Student: The target is an RNA-binding protein from Bacteroidota, with this sequence: MEFSLQGKPHIELNKLLKLLSIAESGGAANQMISDGHILRNSKIETRKRCKLIIGDVIAIQDQDVTILITT

The starting nanobody, numbered sequentially along its chain, is: DVQLVESGGGLVQAGGSLRLSCAASGFTFSDYNMYWGRQAPGKGREWVSGIDNDDGMTAYASSVKGRFTISRDNAKNTLYLQMNNLKPEDTALYYCAKARGSGKGANPFLLNLYWGQGTQVTVSS

Predicted complex (target, then binder):
Amino acid sequence: MEFSLQGKPHIELNKLLKLLSIAESGGAANQMISDGHILRNSKIETRKRCKLIIGDVIAIQDQDVTILITT
Amino acid sequence: DVQLVESGGGLVQAGGSLRLSCAASGFTFSDYNMYWGRQAPGKGREWVSGIDNDDGMTAYASSVKGRFTISRDNAKNTLYLQMNNLKPEDTALYYCAKARGSGKGANPFLLNLYWGQGTQVTVSS
């Protein structure tokens, strides 16, 4: 799936997970990230507030979900 | 208690438009991300759209992007879904949803949201 930044320069990783209802709360999003469940550009990302920019690809290890960050 | 009451569903011809509303009560509406989901006959529940409580960023399922618009009015504690260019495959029970706020561990999509009772949308060809 694709996520448009809607004119913003970035979105934080934990905010994206909440907005897409992948995580039910900020605490759940932060836990998923710190536990290594999230890949950014094919690498495990543990920074909860990682700033995602155009072209970033997010994958969730236990799910067949890939998110492309777009304009 | 948390209450989410959807309205605005109905029967509409393909190409038509509907606007769904979700009246929220029992929580501080402006503190929460809000979502729309839908369930077509014989299928599982599908995430449709989400809206952020902070700066109003939105997200859409690919099947509705460009046709549906989520919005919120925090002064009225109301979530909206404007549905344009409706297709027969949009026929479903549409639900408003709120995060439960206290989940732990890994969560599958949609399982730990607080769901309304839904409003039926039927699109005839």
């Amino acid at each position: 799936m694709e996520f448009s930044l809607q004119g913003k320069p970035h979105i934080e990783l934990n905010k994206l997970l909440k907005l897409l209802s992948i995580a039910e709360s900020g605490g759940a999003a932060n836990q998923m990230i710190s536990d290594g469940h999230i890949l950014r550009n094919s690498k495990i990302e543990t920074r909860k507030r990682c700033k995602l920019i155009i072209g970033d690809v997010i994958a969730i290890q236990d799910q067949d979900v890939t998110i492309l960050i777009t304009t | 208690d948390v209450q989410l009451v959807e309205s605005g569903g109905g029967l509409v011809q393909a190409g038509g438009s509907l606007r769904l509303s979700c009246a929220a009560s029992g929580f501080t509406f402006s503190d929460y991300n809000m979502y729309w989901g839908r369930q077509a006959p014989g299928k599982g529940r599908e995430w449709v759209s989400g809206i952020d409580n902070d700066d109003g960023m939105t997200a859409y399922a690919s099947s509705v992007k460009g046709r549906f618009t989520i919005s919120r009015d925090n002064a009225k504690n109301t979530l909206y879904l404007q549905m344009n260019n409706l297709k027969p495959e949009d026929t479903a029970l549409y639900y408003c949803a709120k995060a439960r706020g206290s989940g732990k561990g890994a969560n599958p999509f949609l399982l730990n949201l607080y769901w309304g009772q839904g409003t039926q949308v039927t699109v005839s060809s």

Tutor: Every structure here is a model, so each effect on binding is a prediction rather than a measurement.

Student: The first step makes two swaps in the binder's CDR3, F109N and N112K. What happens?

Tutor: The variant ranks lower than the start, which remains our template, the best design so far. In the template, Phe109 rests against target Ile22 and Val65, while Asn112 touches and hydrogen-bonds to target Glu24. The variant has no reliably predicted binding position, so its contacts are unknown, and neither swap can be singled out.

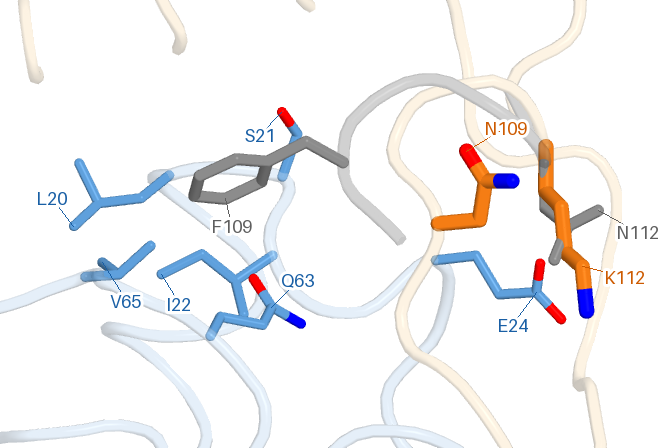
F109N and N112K, with old side chains in gray and new ones in orange, near target Ile22, Glu24 and Val65 in blue. In every panel, a dashed line is a polar contact in that particular model; only those that persist from model to model count as bonds in the text.

Student: What about D55Q and M57N in CDR2, along with F109I?

Tutor: Computed binding goes down, and the model cannot place the binder with confidence. Asp55 normally forms a salt bridge with target Lys15, and Met57 lies against target Phe3, Leu5, Lys8 and Ile11. Giving up either a charge or a long nonpolar side chain could hurt, but the three swaps are not separated.

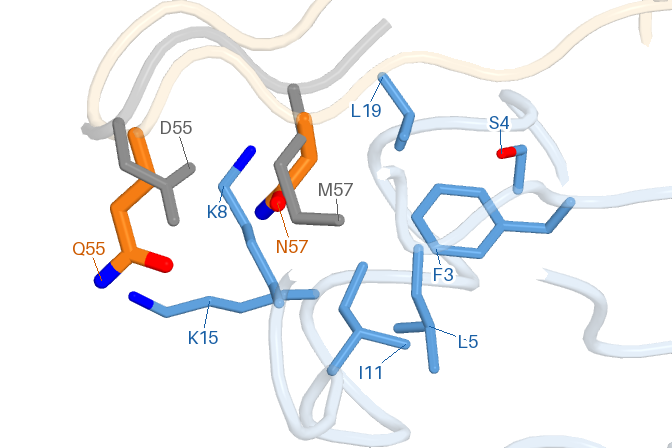
M57N and D55Q beside target Phe3, Leu5, Lys8, Ile11 and Lys15.

Student: And D55Q paired with I51F, also in CDR2?

Tutor: This pair ranks lower too, with no dependable pose. Binder Ile51 only grazes target Leu19, so a bulky ring there might disturb the nanobody itself. Neutral glutamine also cannot keep the salt bridge to target Lys15. Either could be responsible.

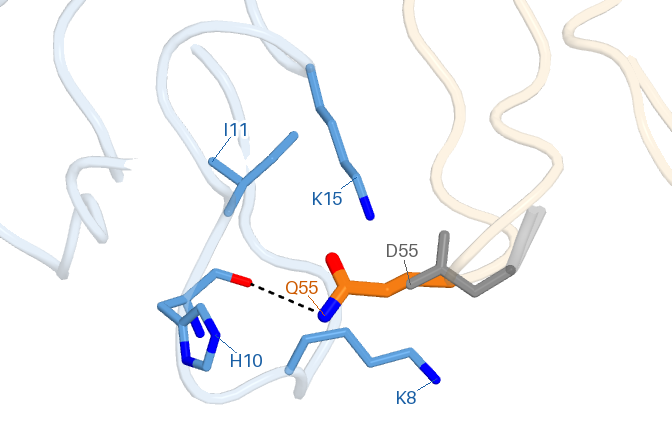
D55Q near target Lys8, His10, Ile11 and Lys15.

Student: How does Y35Q in CDR1 do by itself?

Tutor: It is predicted to destabilize the complex. Tyr35 hydrogen-bonds to the backbone of target Lys18 and leans on target Ser21. Glutamine can form hydrogen bonds too, but probably lacks the reach and flat surface needed here. The variant's placement is too uncertain to check that.

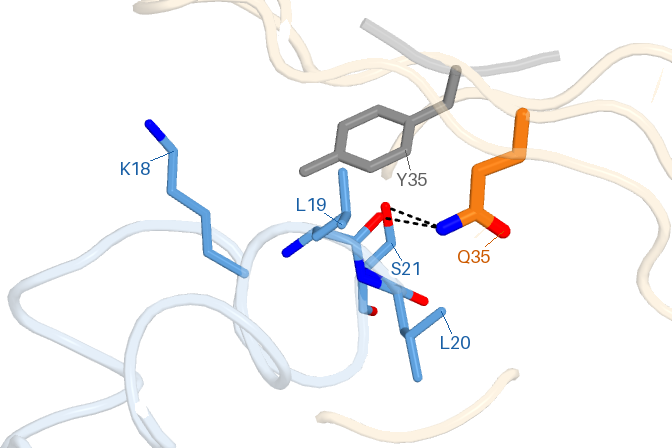
Y35Q alongside target Lys18, Leu19, Leu20 and Ser21.

Student: Suppose CDR3 takes G103M, F109I and N112K together?

Tutor: The modelled interface deteriorates, leaving no trustworthy arrangement. Gly103 sits at the edge of contact with target Glu24, Ser25 and Ala28, where methionine would add considerable bulk. The other swaps alter the residues facing target Ile22, Val65 and Glu24. N112K has now appeared in two losing steps, though never alone.

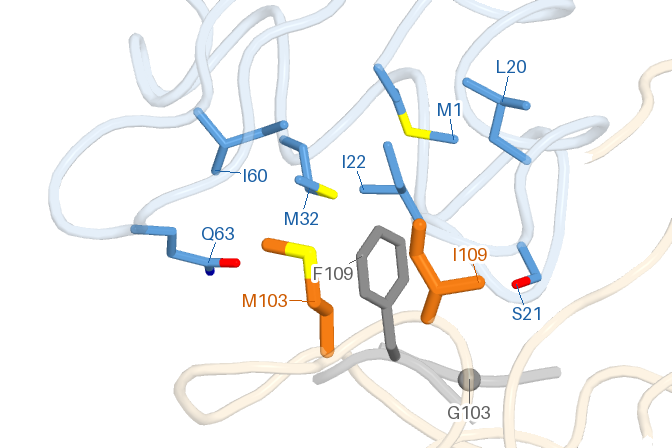
F109I and G103M with target Met1, Leu20, Ile22, Met32 and Gln63.

Student: What does F109D do on its own?

Tutor: It ranks about the same, and the template is kept. Aspartate gives up the ring's packing against target Ile22 and Val65 and finds no lasting contact in return. The contacts don't explain this tolerance, but it warns against blaming the earlier losses on position 109.

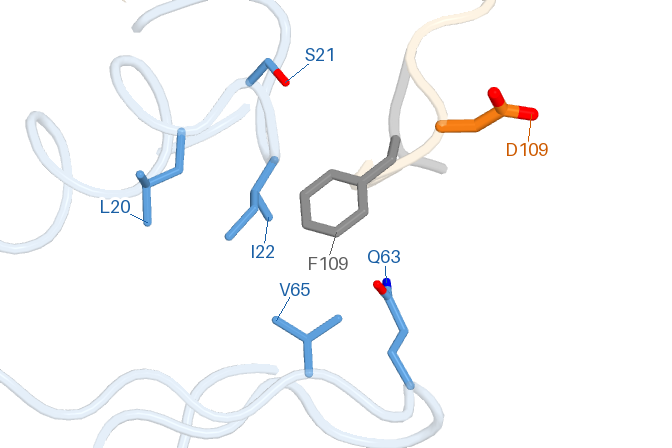
F109D near target Leu20, Ile22, Gln63 and Val65.

Student: And a small swap, G103A?

Tutor: Computed binding is essentially unchanged, so the swap is not adopted. Glycine's faint contacts with target Glu24, Ser25 and Ala28 disappear, as does the hydrogen bond from the backbone of binder Lys104 to target Glu24. These interactions seem to contribute little.

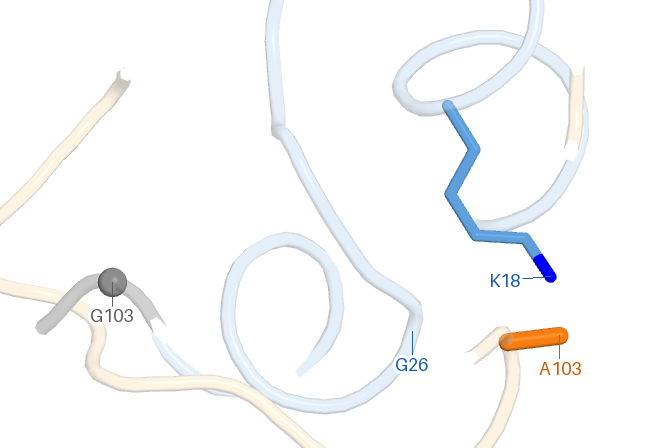
G103A with target Lys18 and Gly26, the old binder superimposed on the new pose.

Student: Back in CDR1, what comes of Y35F?

Tutor: The design ranks lower and has no convincing pose. Phenylalanine retains the ring that meets target Ser21 and lacks only the hydroxyl. That suggests the hydrogen bond to the backbone of target Lys18 matters and, given Y35Q, that the position wants a donor held at tyrosine's reach.

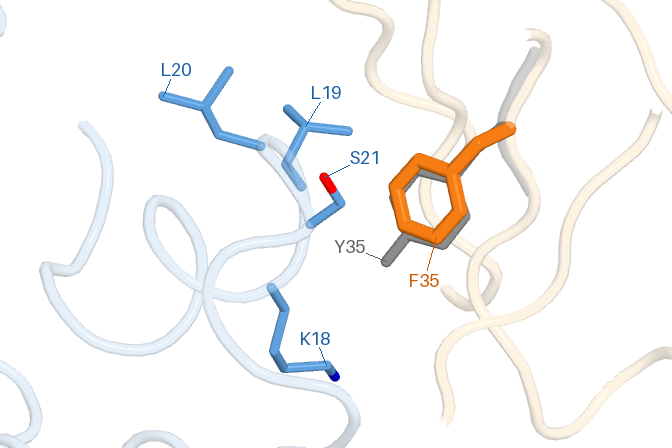
Y35F beside the target stretch from Lys18 to Ser21.

Student: The next step combines A99I, S102G and A106Y in CDR3. How does it fare?

Tutor: Computed binding goes up, and all three swaps enter the template. Ala99 and Ala106 scarcely reach the target, whereas Ile99 packs against target Glu24, and Tyr106 lies on target Met32 and His37, hydrogen-bonding to the histidine. Position 102 stays marginal.

Elsewhere, binder Gly101 and Asn107 gain backbone-to-backbone hydrogen bonds with target Glu24 and Ile22, respectively. Framework Trp47 bonds to target Ser21, while binder Lys104 loses its bond to Glu24. The larger side chains plausibly fill empty space, but the credit belongs to the group.

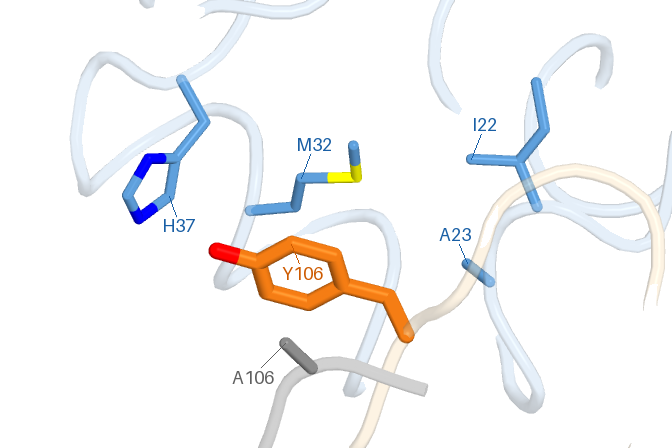
A106Y near target Ile22, Met32 and His37, with the old binder overlaid on the new pose.

Student: On that template, what is the effect of M57D?

Tutor: The swap is predicted to destabilize the complex, and no clear binding position emerges. Methionine touches target Phe3, Leu5, Lys8 and Ile11, a largely nonpolar patch. Aspartate is short and costly to strip of water, so it probably suits that surface poorly despite the nearby lysines.

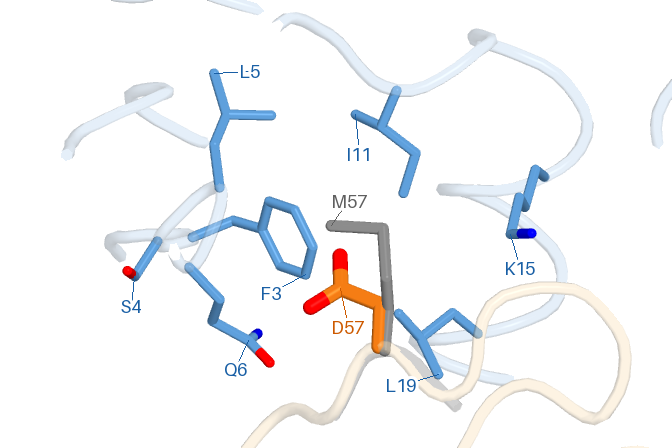
M57D among target Phe3, Leu5, Ile11 and Lys15, with the variant laid onto the earlier design's pose.

Student: What about P108Y in CDR3?

Tutor: It ranks far higher and becomes the template. Pro108 contacts target Gln63 and Val65, but Tyr108 contacts only Gln63, so local packing doesn't explain the gain. Farther away, binder Met57 trades target Phe3 and Leu5 for Lys15 and Leu19, framework Lys65 meets target Ser4, and binder Asp52 stops packing against target Lys15. Removing proline's backbone constraint may let the nanobody settle differently.

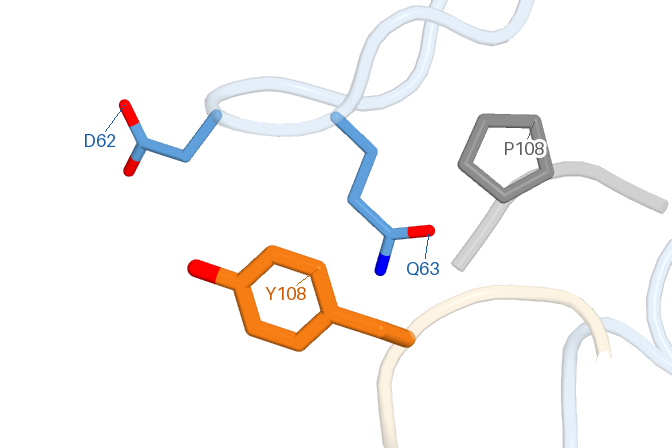
P108Y beside target Asp62 and Gln63, the old binder superimposed on the new pose.

Student: And if the binder then takes Y106F?

Tutor: Computed binding goes down sharply. In the current template, Tyr106 packs against target Gln31, Met32 and His37 and hydrogen-bonds to Asp35 and His37. Phenylalanine keeps only the packing with Met32 and His37. Other contacts shift too, including the loss of a bond from the backbone of binder Phe109 to target Gln63. The hydroxyl appears to help seat CDR3, and tyrosine stays.

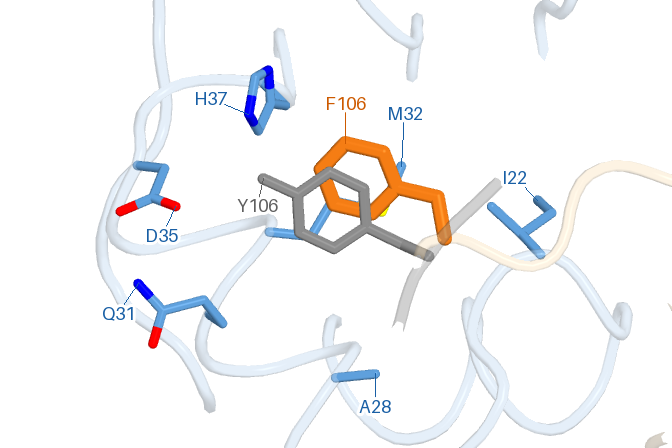
Y106F with target Gln31, Met32, Asp35 and His37.

Student: How does M57Q compare with the template?

Tutor: It ranks lower. Glutamine still reaches target Lys8, Lys15 and Leu19 but loses Ile11, and the backbone of neighbouring binder Thr58 no longer bonds to target Gln6. Since glutamine is near methionine in size and uncharged, this result and M57D together suggest a preference for nonpolar character.

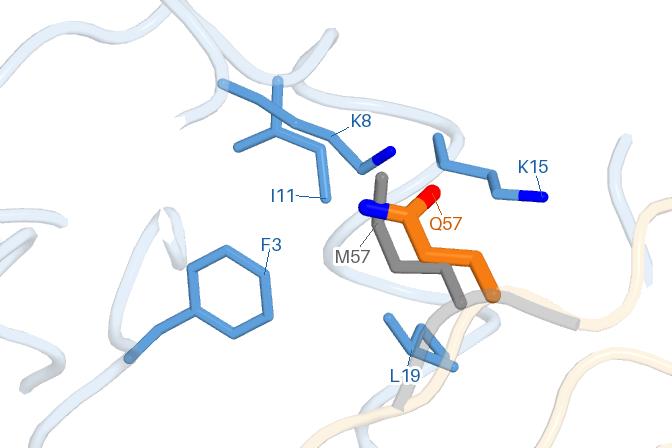
M57Q near target Lys8, Ile11, Lys15 and Leu19.

Student: What follows from G101Y, N107I and Y108F, all in CDR3?

Tutor: The modelled interface deteriorates greatly. Gly101 brushes target Glu24, while Tyr101 finds no steady partner. Asn107 uses its backbone to hydrogen-bond to target Gln63, whereas Ile107 lacks that bond and makes only glancing contacts. Phe108 still rests on Gln63. Replacing a flexible glycine and adding a branched side chain may reshape the loop, though no swap is isolated.

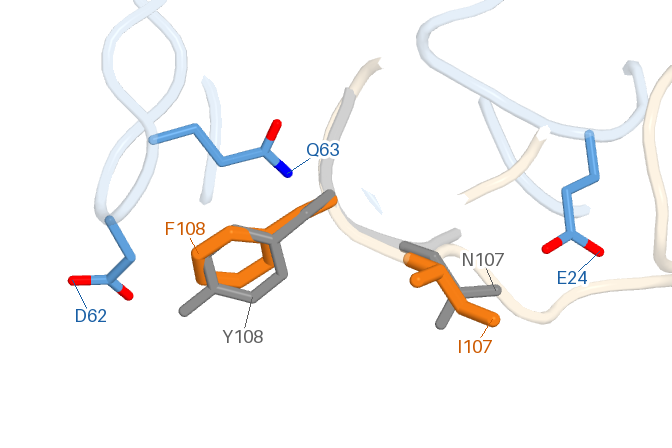
Y108F and N107I beside target Glu24, Asp62 and Gln63.

Student: And Y106M with N112Y?

Tutor: That combination ranks far lower, and its pose is unresolved. Methionine has neither the ring nor the hydroxyl that Tyr106 offers target Met32, Asp35 and His37. Asn112, which now bonds to the backbone of target Ser21, gives way to something much bulkier. The result agrees with Y106F, but both swaps may contribute.

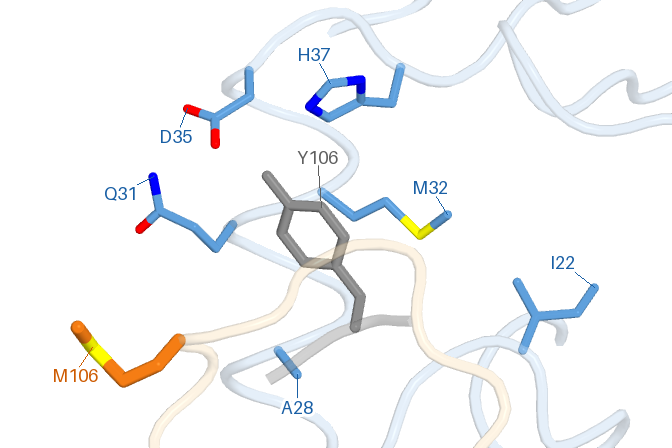
Y106M near target Met32, Asp35 and His37, with the variant overlaid on the earlier design's pose.

Student: What happens with N33Q in CDR1 and A59G in CDR2?

Tutor: Together they are predicted to stabilize the complex, and both join the template. Asn33 touches target Lys18 and bonds to its backbone. The longer Gln33 keeps those contacts, adding a bond to the backbone of target Ala23 and packing with Glu24.

Gly59 largely gives up alanine's contact with target Phe3 and Leu19. Meanwhile, binder Trp47 gains contact with Phe3 and moves its hydrogen bond from target Ser21 to the Leu19 backbone, and binder Tyr35 also meets Leu19. CDR2 loses contacts with target Gln6 and Lys8. Longer reach at 33, extra room at 59, or both may account for the gain.

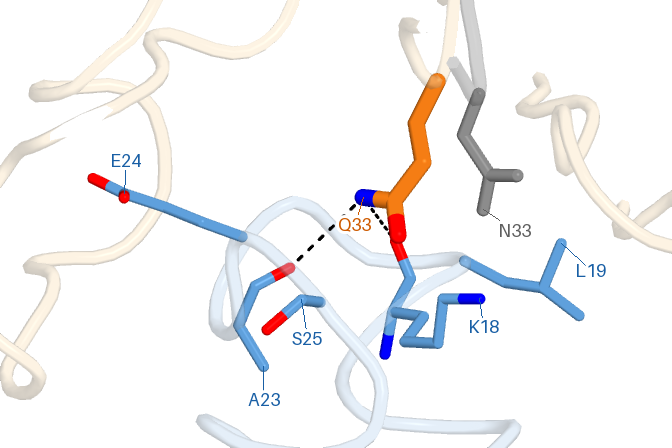
N33Q with target Lys18, Leu19, Ala23 and Glu24.

Student: How does Y35E do in that setting?

Tutor: Computed binding goes down steeply, so Tyr35 stays. Glutamate hydrogen-bonds to target Ser21 but loses tyrosine's bond to the Lys18 backbone and its packing against Leu19 and Ser21. Binder Gln33 also shifts its bond from target Ala23 to Leu19. A charged carboxylate cannot donate a hydrogen bond to a backbone carbonyl, which fits the need for a well-placed donor inferred from Y35Q and Y35F.

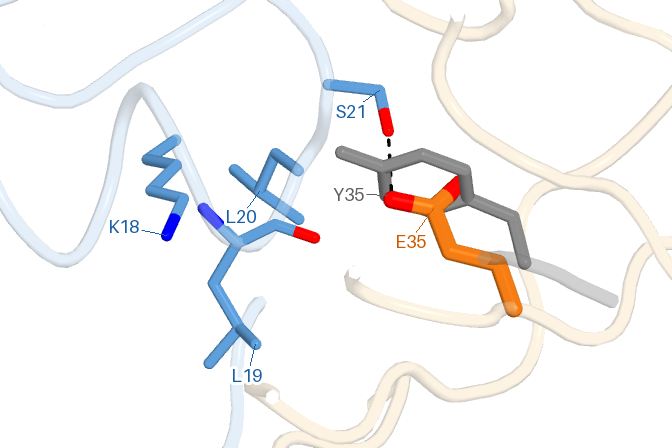
Y35E next to target Lys18, Leu19 and Ser21.

Student: Which design ranks highest overall?

Tutor: The one carrying N33Q, A59G, A99I, S102G, A106Y and P108Y. It ranks far higher than the start, and its interface is predicted with confidence. Its sequence is: DVQLVESGGGLVQAGGSLRLSCAASGFTFSDYQMYWGRQAPGKGREWVSGIDNDDGMTGYASSVKGRFTISRDNAKNTLYLQMNNLKPEDTALYYCAKIRGGGKGYNYFLLNLYWGQGTQVTVSS

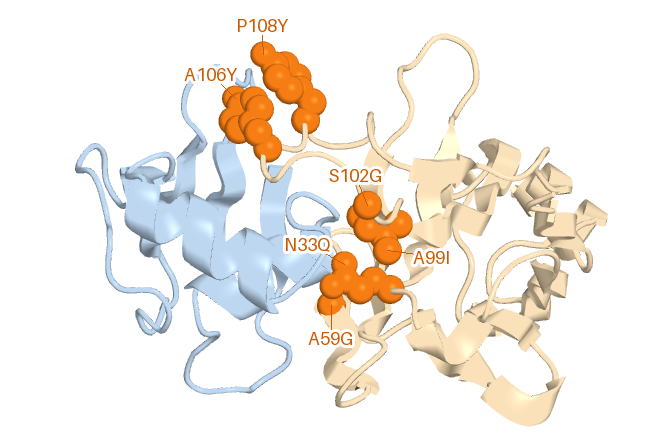
The whole final complex, with the target in pale blue, the binder in pale orange and side chains that differ from the start as orange spheres.

Student: So what does this target want from a binder?

Tutor: The predictions most clearly favor tyrosine at binder position 35, against target Lys18 to Ser21, and at 106, against target Met32 and His37, although the final model shows only packing for Tyr106. They also favor nonpolar methionine at 57, beside target Lys15 and Leu19, and tyrosine over proline at 108, beside target Gln63.

Binder Gln33, Gly59 and Ile99 are supported only as parts of combinations. In the final model, binder Asp52 and Asp54 form salt bridges with target Lys18, Asp55 pairs with target Lys15, and framework Trp47 covers target Met1, Phe3, Leu19 and Leu20, though no single swap tests these. Binder Phe109 also meets a nonpolar patch, yet in the starting design it tolerates aspartate, as Gly103 does alanine.

The predictions argue against removing the hydroxyl at 35 or 106, putting glutamine or glutamate at 35, or making 57 polar or charged.